Q: The target is the bacterial UPF0225 protein GA0111570_10494.

Target sequence: MTPDFCPCQSGRTYDDCCGPLLAGARTATTAEELMRSRYTAFARGDADHLLRTWAPATRPEPLDLDDGLAWRRLQVLETTAGGPGDEEGWVRFIAHYRSGTDRGTLSEHSHFVRLRGSWYYLDGEIG

Starting minibinder: MKRREIRVESLEELKELLKDMKFELINFGSPNFFLARDKETGRRYQVIYDPKKGNFAELRELERDQ

A: Every structure and binding effect here comes from computation, not measurement.

Q: Would a variant with the binder edits F33K, R44A, K53R and E63A outcompete the starting design?

A: No, it is predicted to lose. The pose changes, and Lys33 trades packing on the target's Tyr97 and Leu106 for a salt bridge to Glu125. Ala44 and Ala63 give up salt bridges to the target's Asp102 and Arg103, and Arg53 has no steady partner. The starting design remains the template, the best so far.

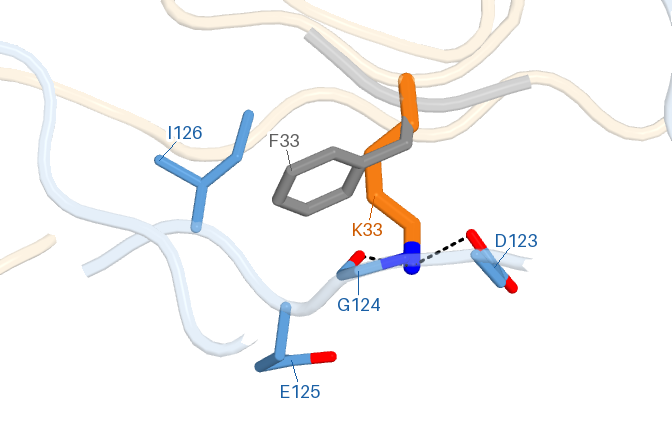
F33K near the target's Gly124, Glu125 and Ile126, with the old binder laid onto the new pose (old side chain gray, new orange, target blue). In every panel, a dashed line is a polar contact in that particular model; the discussion ignores those that don't recur across predictions.

Q: Do N27Q, F28P, N32Y and R44K make a better or a worse binder?

A: A better one, by prediction, so this becomes the template. Gln27 packs against the target's Asp67 and Gly68, and the larger Tyr32 rests on Ile126, which Asn32 only grazes. Lys44 keeps hydrogen bonding to the target's Ser99 without arginine's salt bridge, while Pro28 gives up phenylalanine's contact with Leu69 and Trp71. No edit can be credited alone.

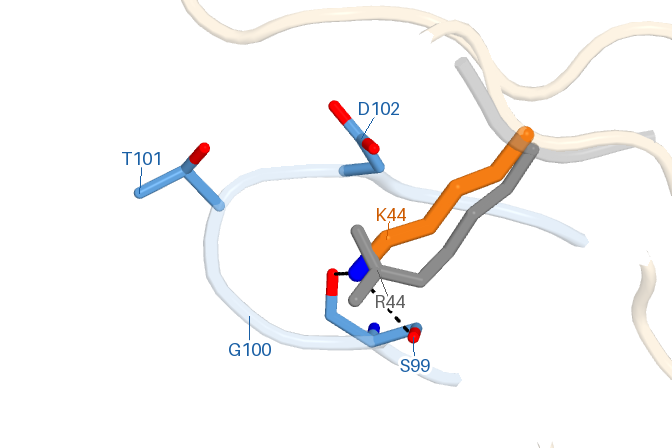
R44K beside the target's Ser99 and Asp102.

Q: Should I expect Y32W, I48A and L62V to leave binding intact?

A: No, expect a large drop, with no reliable pose. In the template, Tyr32 and Ile48 both touch the target's Ile126, and Leu62 lies against Asp102 and Arg103. Shortening two hydrophobic side chains may remove needed packing.

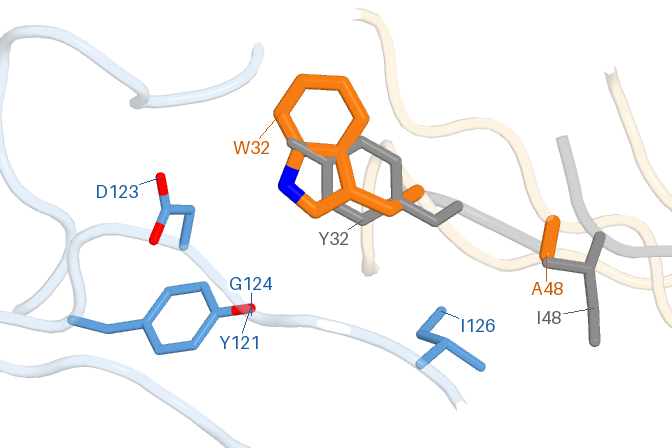
Y32W and I48A near the target's Tyr121, Asp123 and Ile126.

Q: Would G29L, E40K and L59V outcompete the template?

A: No, the variant is predicted to lose badly. Leu29 reaches the target's Leu69 and Trp71, where glycine has no steady contact, but the binder's Phe33 leaves Leu69. Positions 40 and 59 stay off the interface, so the contacts hardly explain so large a loss.

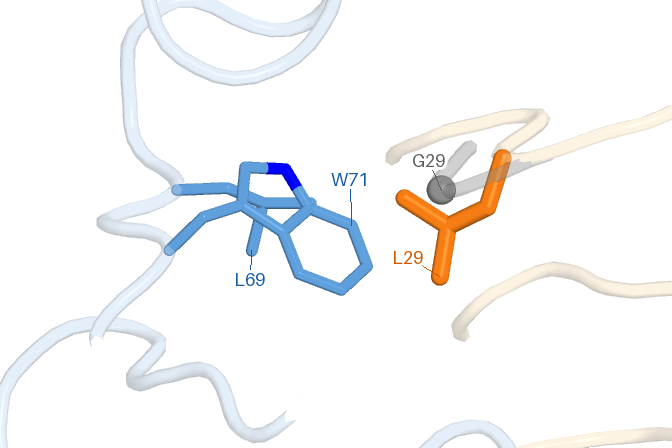
G29L beside the target's Leu69 and Trp71.

Q: Better or worse with L35A, K44E, K53A and L62I?

A: Far worse in the prediction, which finds no dependable pose. Ala35 shortens a side chain resting on the target's Tyr97, and Ala53 removes the charge paired with Glu125. Glu44 would put an acid near the target's Asp102, plausibly repelling it.

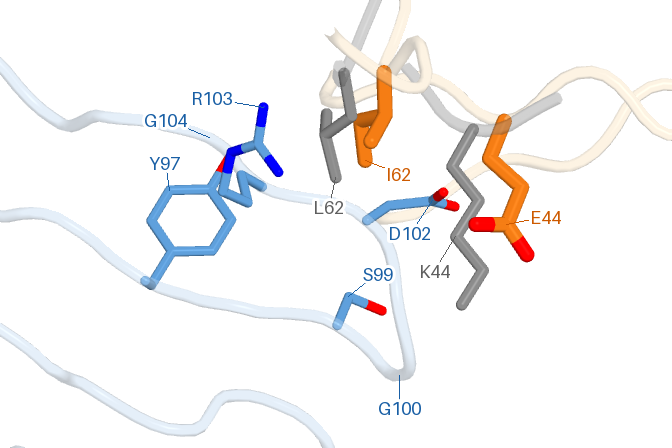
K44E and L62I, laid onto the earlier pose, near the target's Tyr97, Ser99, Asp102 and Arg103.

Q: Should I expect L25I, G29L and R60E to change binding?

A: Yes, expect it to worsen. Leu29 again touches the target's Leu69 while the binder's Phe33 loses it, hinting that the two compete for room. Ile25 and Glu60 have no steady partners, and the binder's Pro31 leaves the target's Trp54.

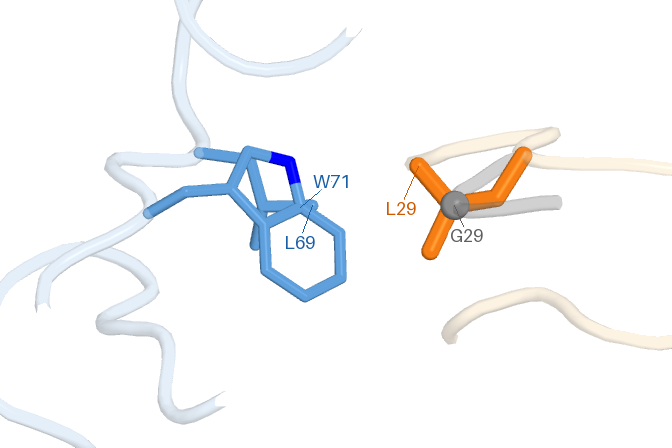
G29L near the target's Leu69 and Trp71.

Q: Would Y32K, K44L, D50E and L62K beat the template?

A: No, they are predicted to fall far behind, with no trustworthy placement. Leucine's side chain cannot repeat Lys44's hydrogen bonds to the target's Ser99. The new lysines put charges where the template packs against the target's Ile126 and Arg103, which may suit neither.

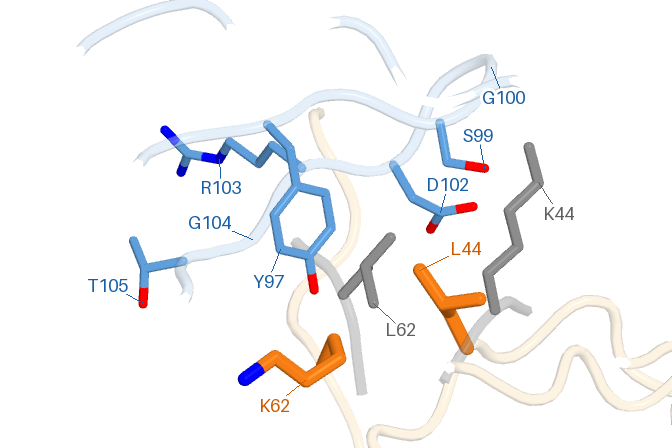
L62K and K44L near the target's Ser99, Asp102 and Arg103.

Q: Do Y32M, L62R and D65A give a better or a worse binder?

A: A much worse one, as modelled, and its pose is uncertain. Ala65 drops the charge that pairs with the target's Arg98 and Arg103, while Arg62 would add a like charge nearby. Met32 also removes the ring from the target's Ile126.

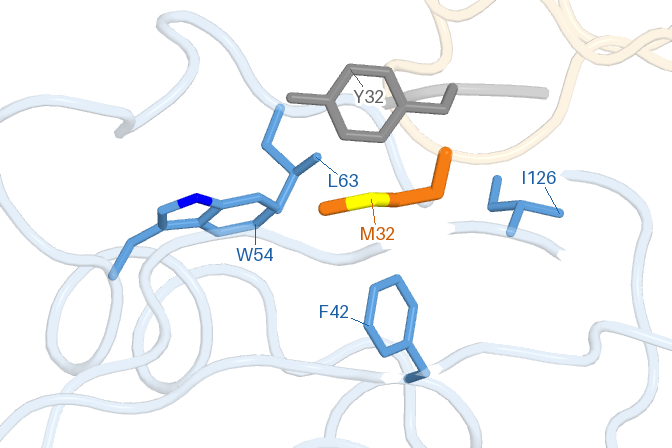
Y32M, laid onto the earlier pose, near the target's Phe42, Trp54, Leu63 and Ile126.

Q: Would Y32T, L35D and D65Q leave binding intact?

A: No, predicted binding falls sharply, and no clear pose emerges. Asp35 would place a charge against the target's Tyr97, where leucine offers a nonpolar surface. Neutral Gln65 cannot form aspartate's salt bridges, and Thr32 has less reach than tyrosine.

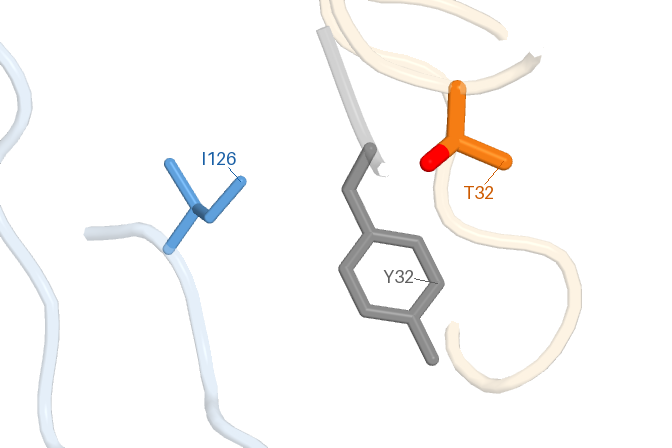
Y32T, laid onto the earlier pose, beside the target's Ile126.

Q: Could Y32P, K52I and R64Y outcompete the template?

A: No, they are predicted to lose heavily, without a credible pose. Ile52 removes the salt bridge to the target's Asp123, and Pro32 may distort its loop as well as losing tyrosine's packing. The replaced Arg64 only brushes the target.

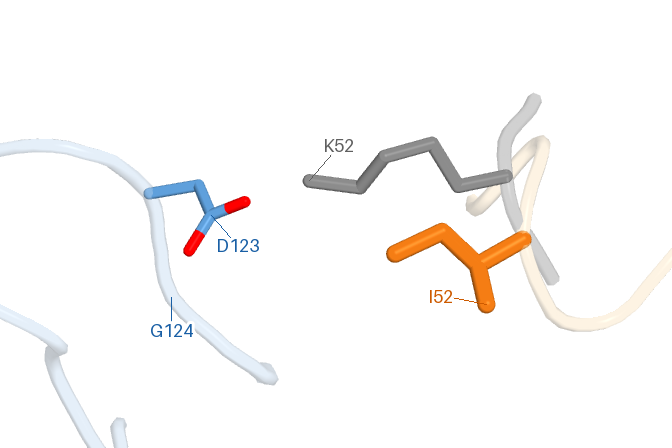
K52I, laid onto the earlier pose, near the target's Asp123 and Gly124.

Q: Is the binder better or worse with G29L, P31A and F33L?

A: Far better, by prediction, and this becomes the template. The pose shifts, and Leu29 settles on the target's Trp71 and Tyr97, previously touched by Phe33, while Leu33 moves to Ile126. Where Pro31 meets the target's Trp54, Ala31 instead fits against Thr58, Tyr121 and Asp123, hydrogen bonding to Tyr121 through its backbone. Since both earlier G29L variants lose, Leu29 may need the room or flexibility these neighbouring edits provide.

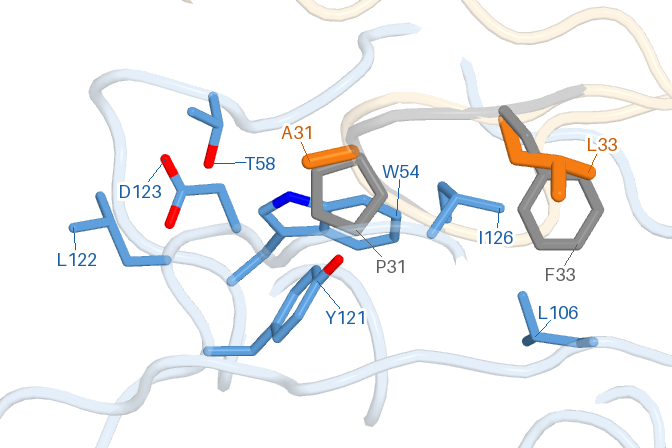
P31A and F33L near the target's Thr58, Tyr121, Asp123 and Ile126, with the old binder laid onto the new pose.

Q: Should I expect Y45F, Q46H and R60E to change binding?

A: No, expect it to stay about level, so the template stands. His46 preserves glutamine's hydrogen bond to the target's Tyr97, swapping the one to Thr105 for packing on Gly104. Glu60 loses arginine's bond to the target's Gly127 backbone, suggesting that it is dispensable. Position 45 has no steady contact either way.

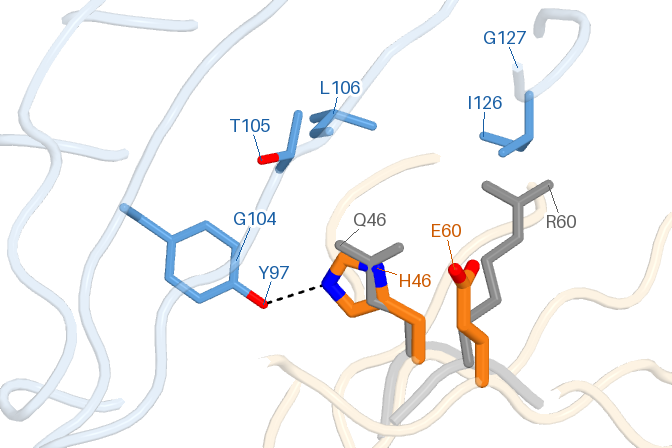
Q46H and R60E near the target's Tyr97, Gly104, Thr105 and Gly127.

Q: Would P28M, L33K, L62P and D65Q outcompete the template?

A: No, they are predicted to trail by far. Gln65 keeps the backbone bond to the target's Thr101 but loses the salt bridges to Arg98 and Arg103. Pro62 loses contact with that same Arg103, Lys33 leaves the target's Ile126, and Met28 exchanges its Leu63 for Trp54. Lost charge pairing and packing may both contribute.

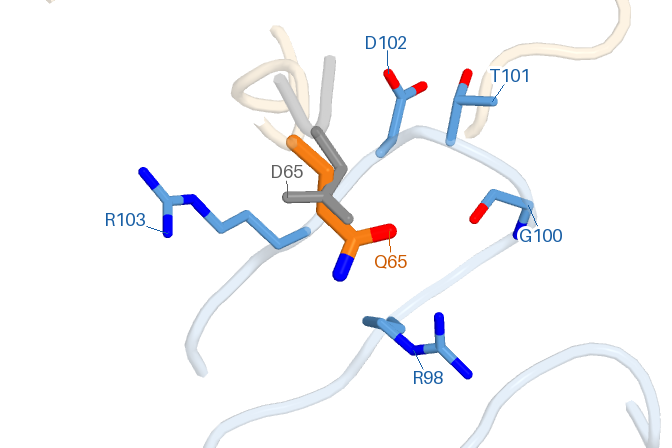
D65Q near the target's Arg98, Thr101 and Arg103.

Q: Do L33V, K44R and L62I make it better or worse?

A: Worse, in the prediction. Yet Val33 adds contact with the target's Leu106, Arg44 a salt bridge to Asp102, and Ile62 packing on Tyr97. The binder's Arg60 loses its hydrogen bond, but that seems tolerable elsewhere, so the contacts leave this unexplained.

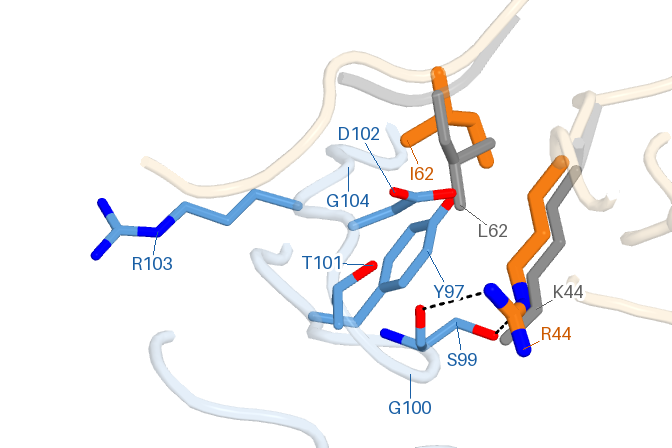
K44R and L62I near the target's Tyr97, Ser99, Asp102 and Arg103.

Q: Would I6V, K22G and L25I leave binding intact?

A: Yes, predicted binding is about the same, and the template stays. None of these positions steadily touches the target, before or after.

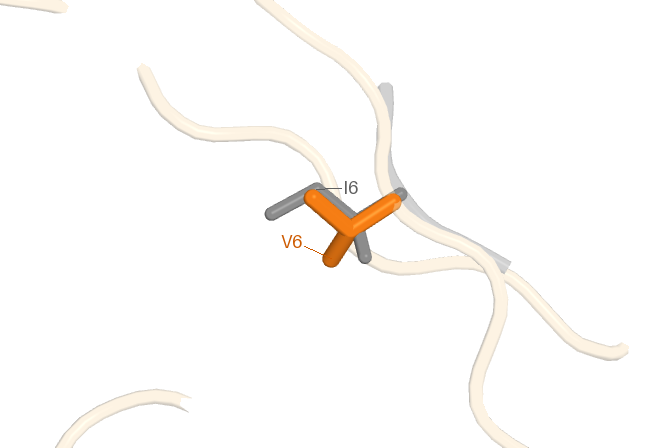
I6V, with no target residue close enough to draw.

Q: Would Q27H, P28I and A31D beat the template?

A: No, they are predicted to lose by a wide margin. His27 still bonds to the target's Asp66, but Ile28 loses proline's packing on Pro60 and Leu63. Asp31 leaves alanine's site beside the target's Asp123 for Trp54, perhaps through charge repulsion, and the binder's Tyr32 loses its hydrogen bond to that aspartate.

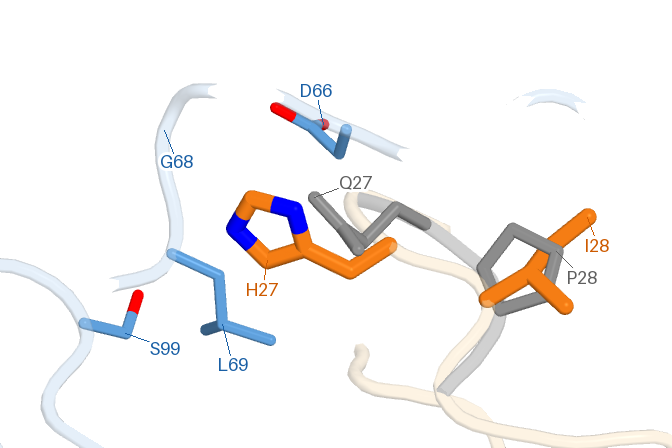
Q27H and P28I near the target's Asp66 and Leu69, with the old binder laid onto the new pose.

Q: Better or worse with M21Q, Y32H, K39L and E63P?

A: Worse, as computed. His32 keeps tyrosine's contacts with the target's Asp123, and positions 21 and 39 remain off the interface. Pro63 retains a backbone bond to the target's Arg103 but loses glutamate's salt bridge, a possible cause.

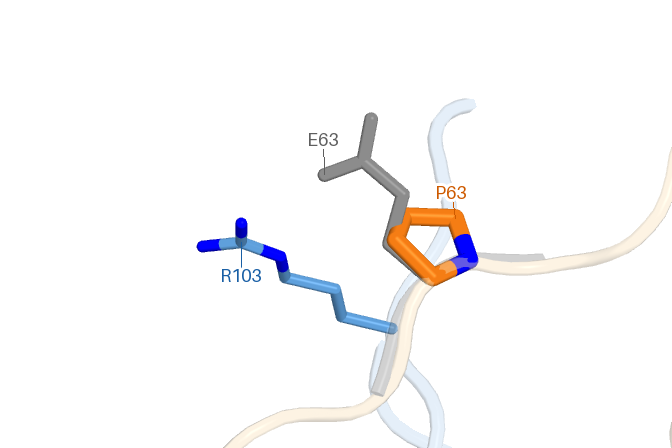
E63P beside the target's Arg103.

Q: Which design comes out best overall?

A: The one carrying N27Q, F28P, G29L, P31A, N32Y, F33L and R44K, predicted to bind far better than the start, with a confidently modelled interface.

Its sequence: MKRREIRVESLEELKELLKDMKFELIQPLSAYLFLARDKETGRKYQVIYDPKKGNFAELRELERDQ

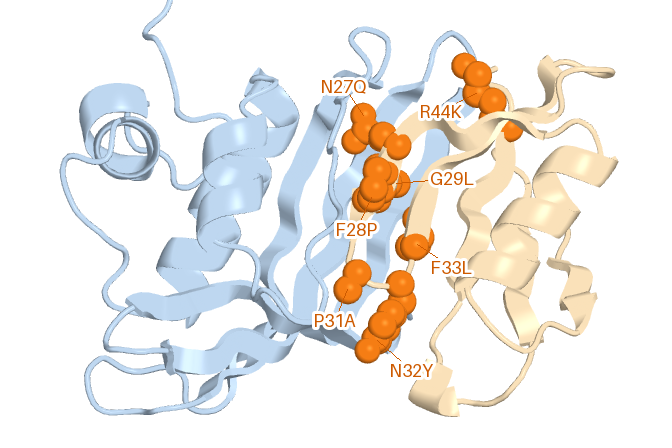
The final complex, with the target pale blue, the binder pale orange and side chains that differ from the start as orange spheres.

Q: What does this target want from a binder?

A: The predictions favor hydrophobic packing in the middle: binder Leu29 on the target's Trp71 and Tyr97, and Leu33 and Ile48 on its Ile126. Leu29 succeeds here only alongside small Ala31 and Leu33. Nearby, binder Gln27 bonds to the target's Asp66, Pro28 fits against Pro60 and Leu63, and Tyr32 bonds to Asp123.

They also favor hydrogen bonding from binder positions 44 and 46 to the target's Ser99 and Tyr97, and Lys52 opposite its Asp123. Around the target's Arg98 and Arg103, they favor acids at binder positions 63 and 65, with leucine at 62.

They discourage removing those acids, putting an acid at 31, 35 or 44, or placing lysine at 33, though every step combines edits and individual blame remains an inference.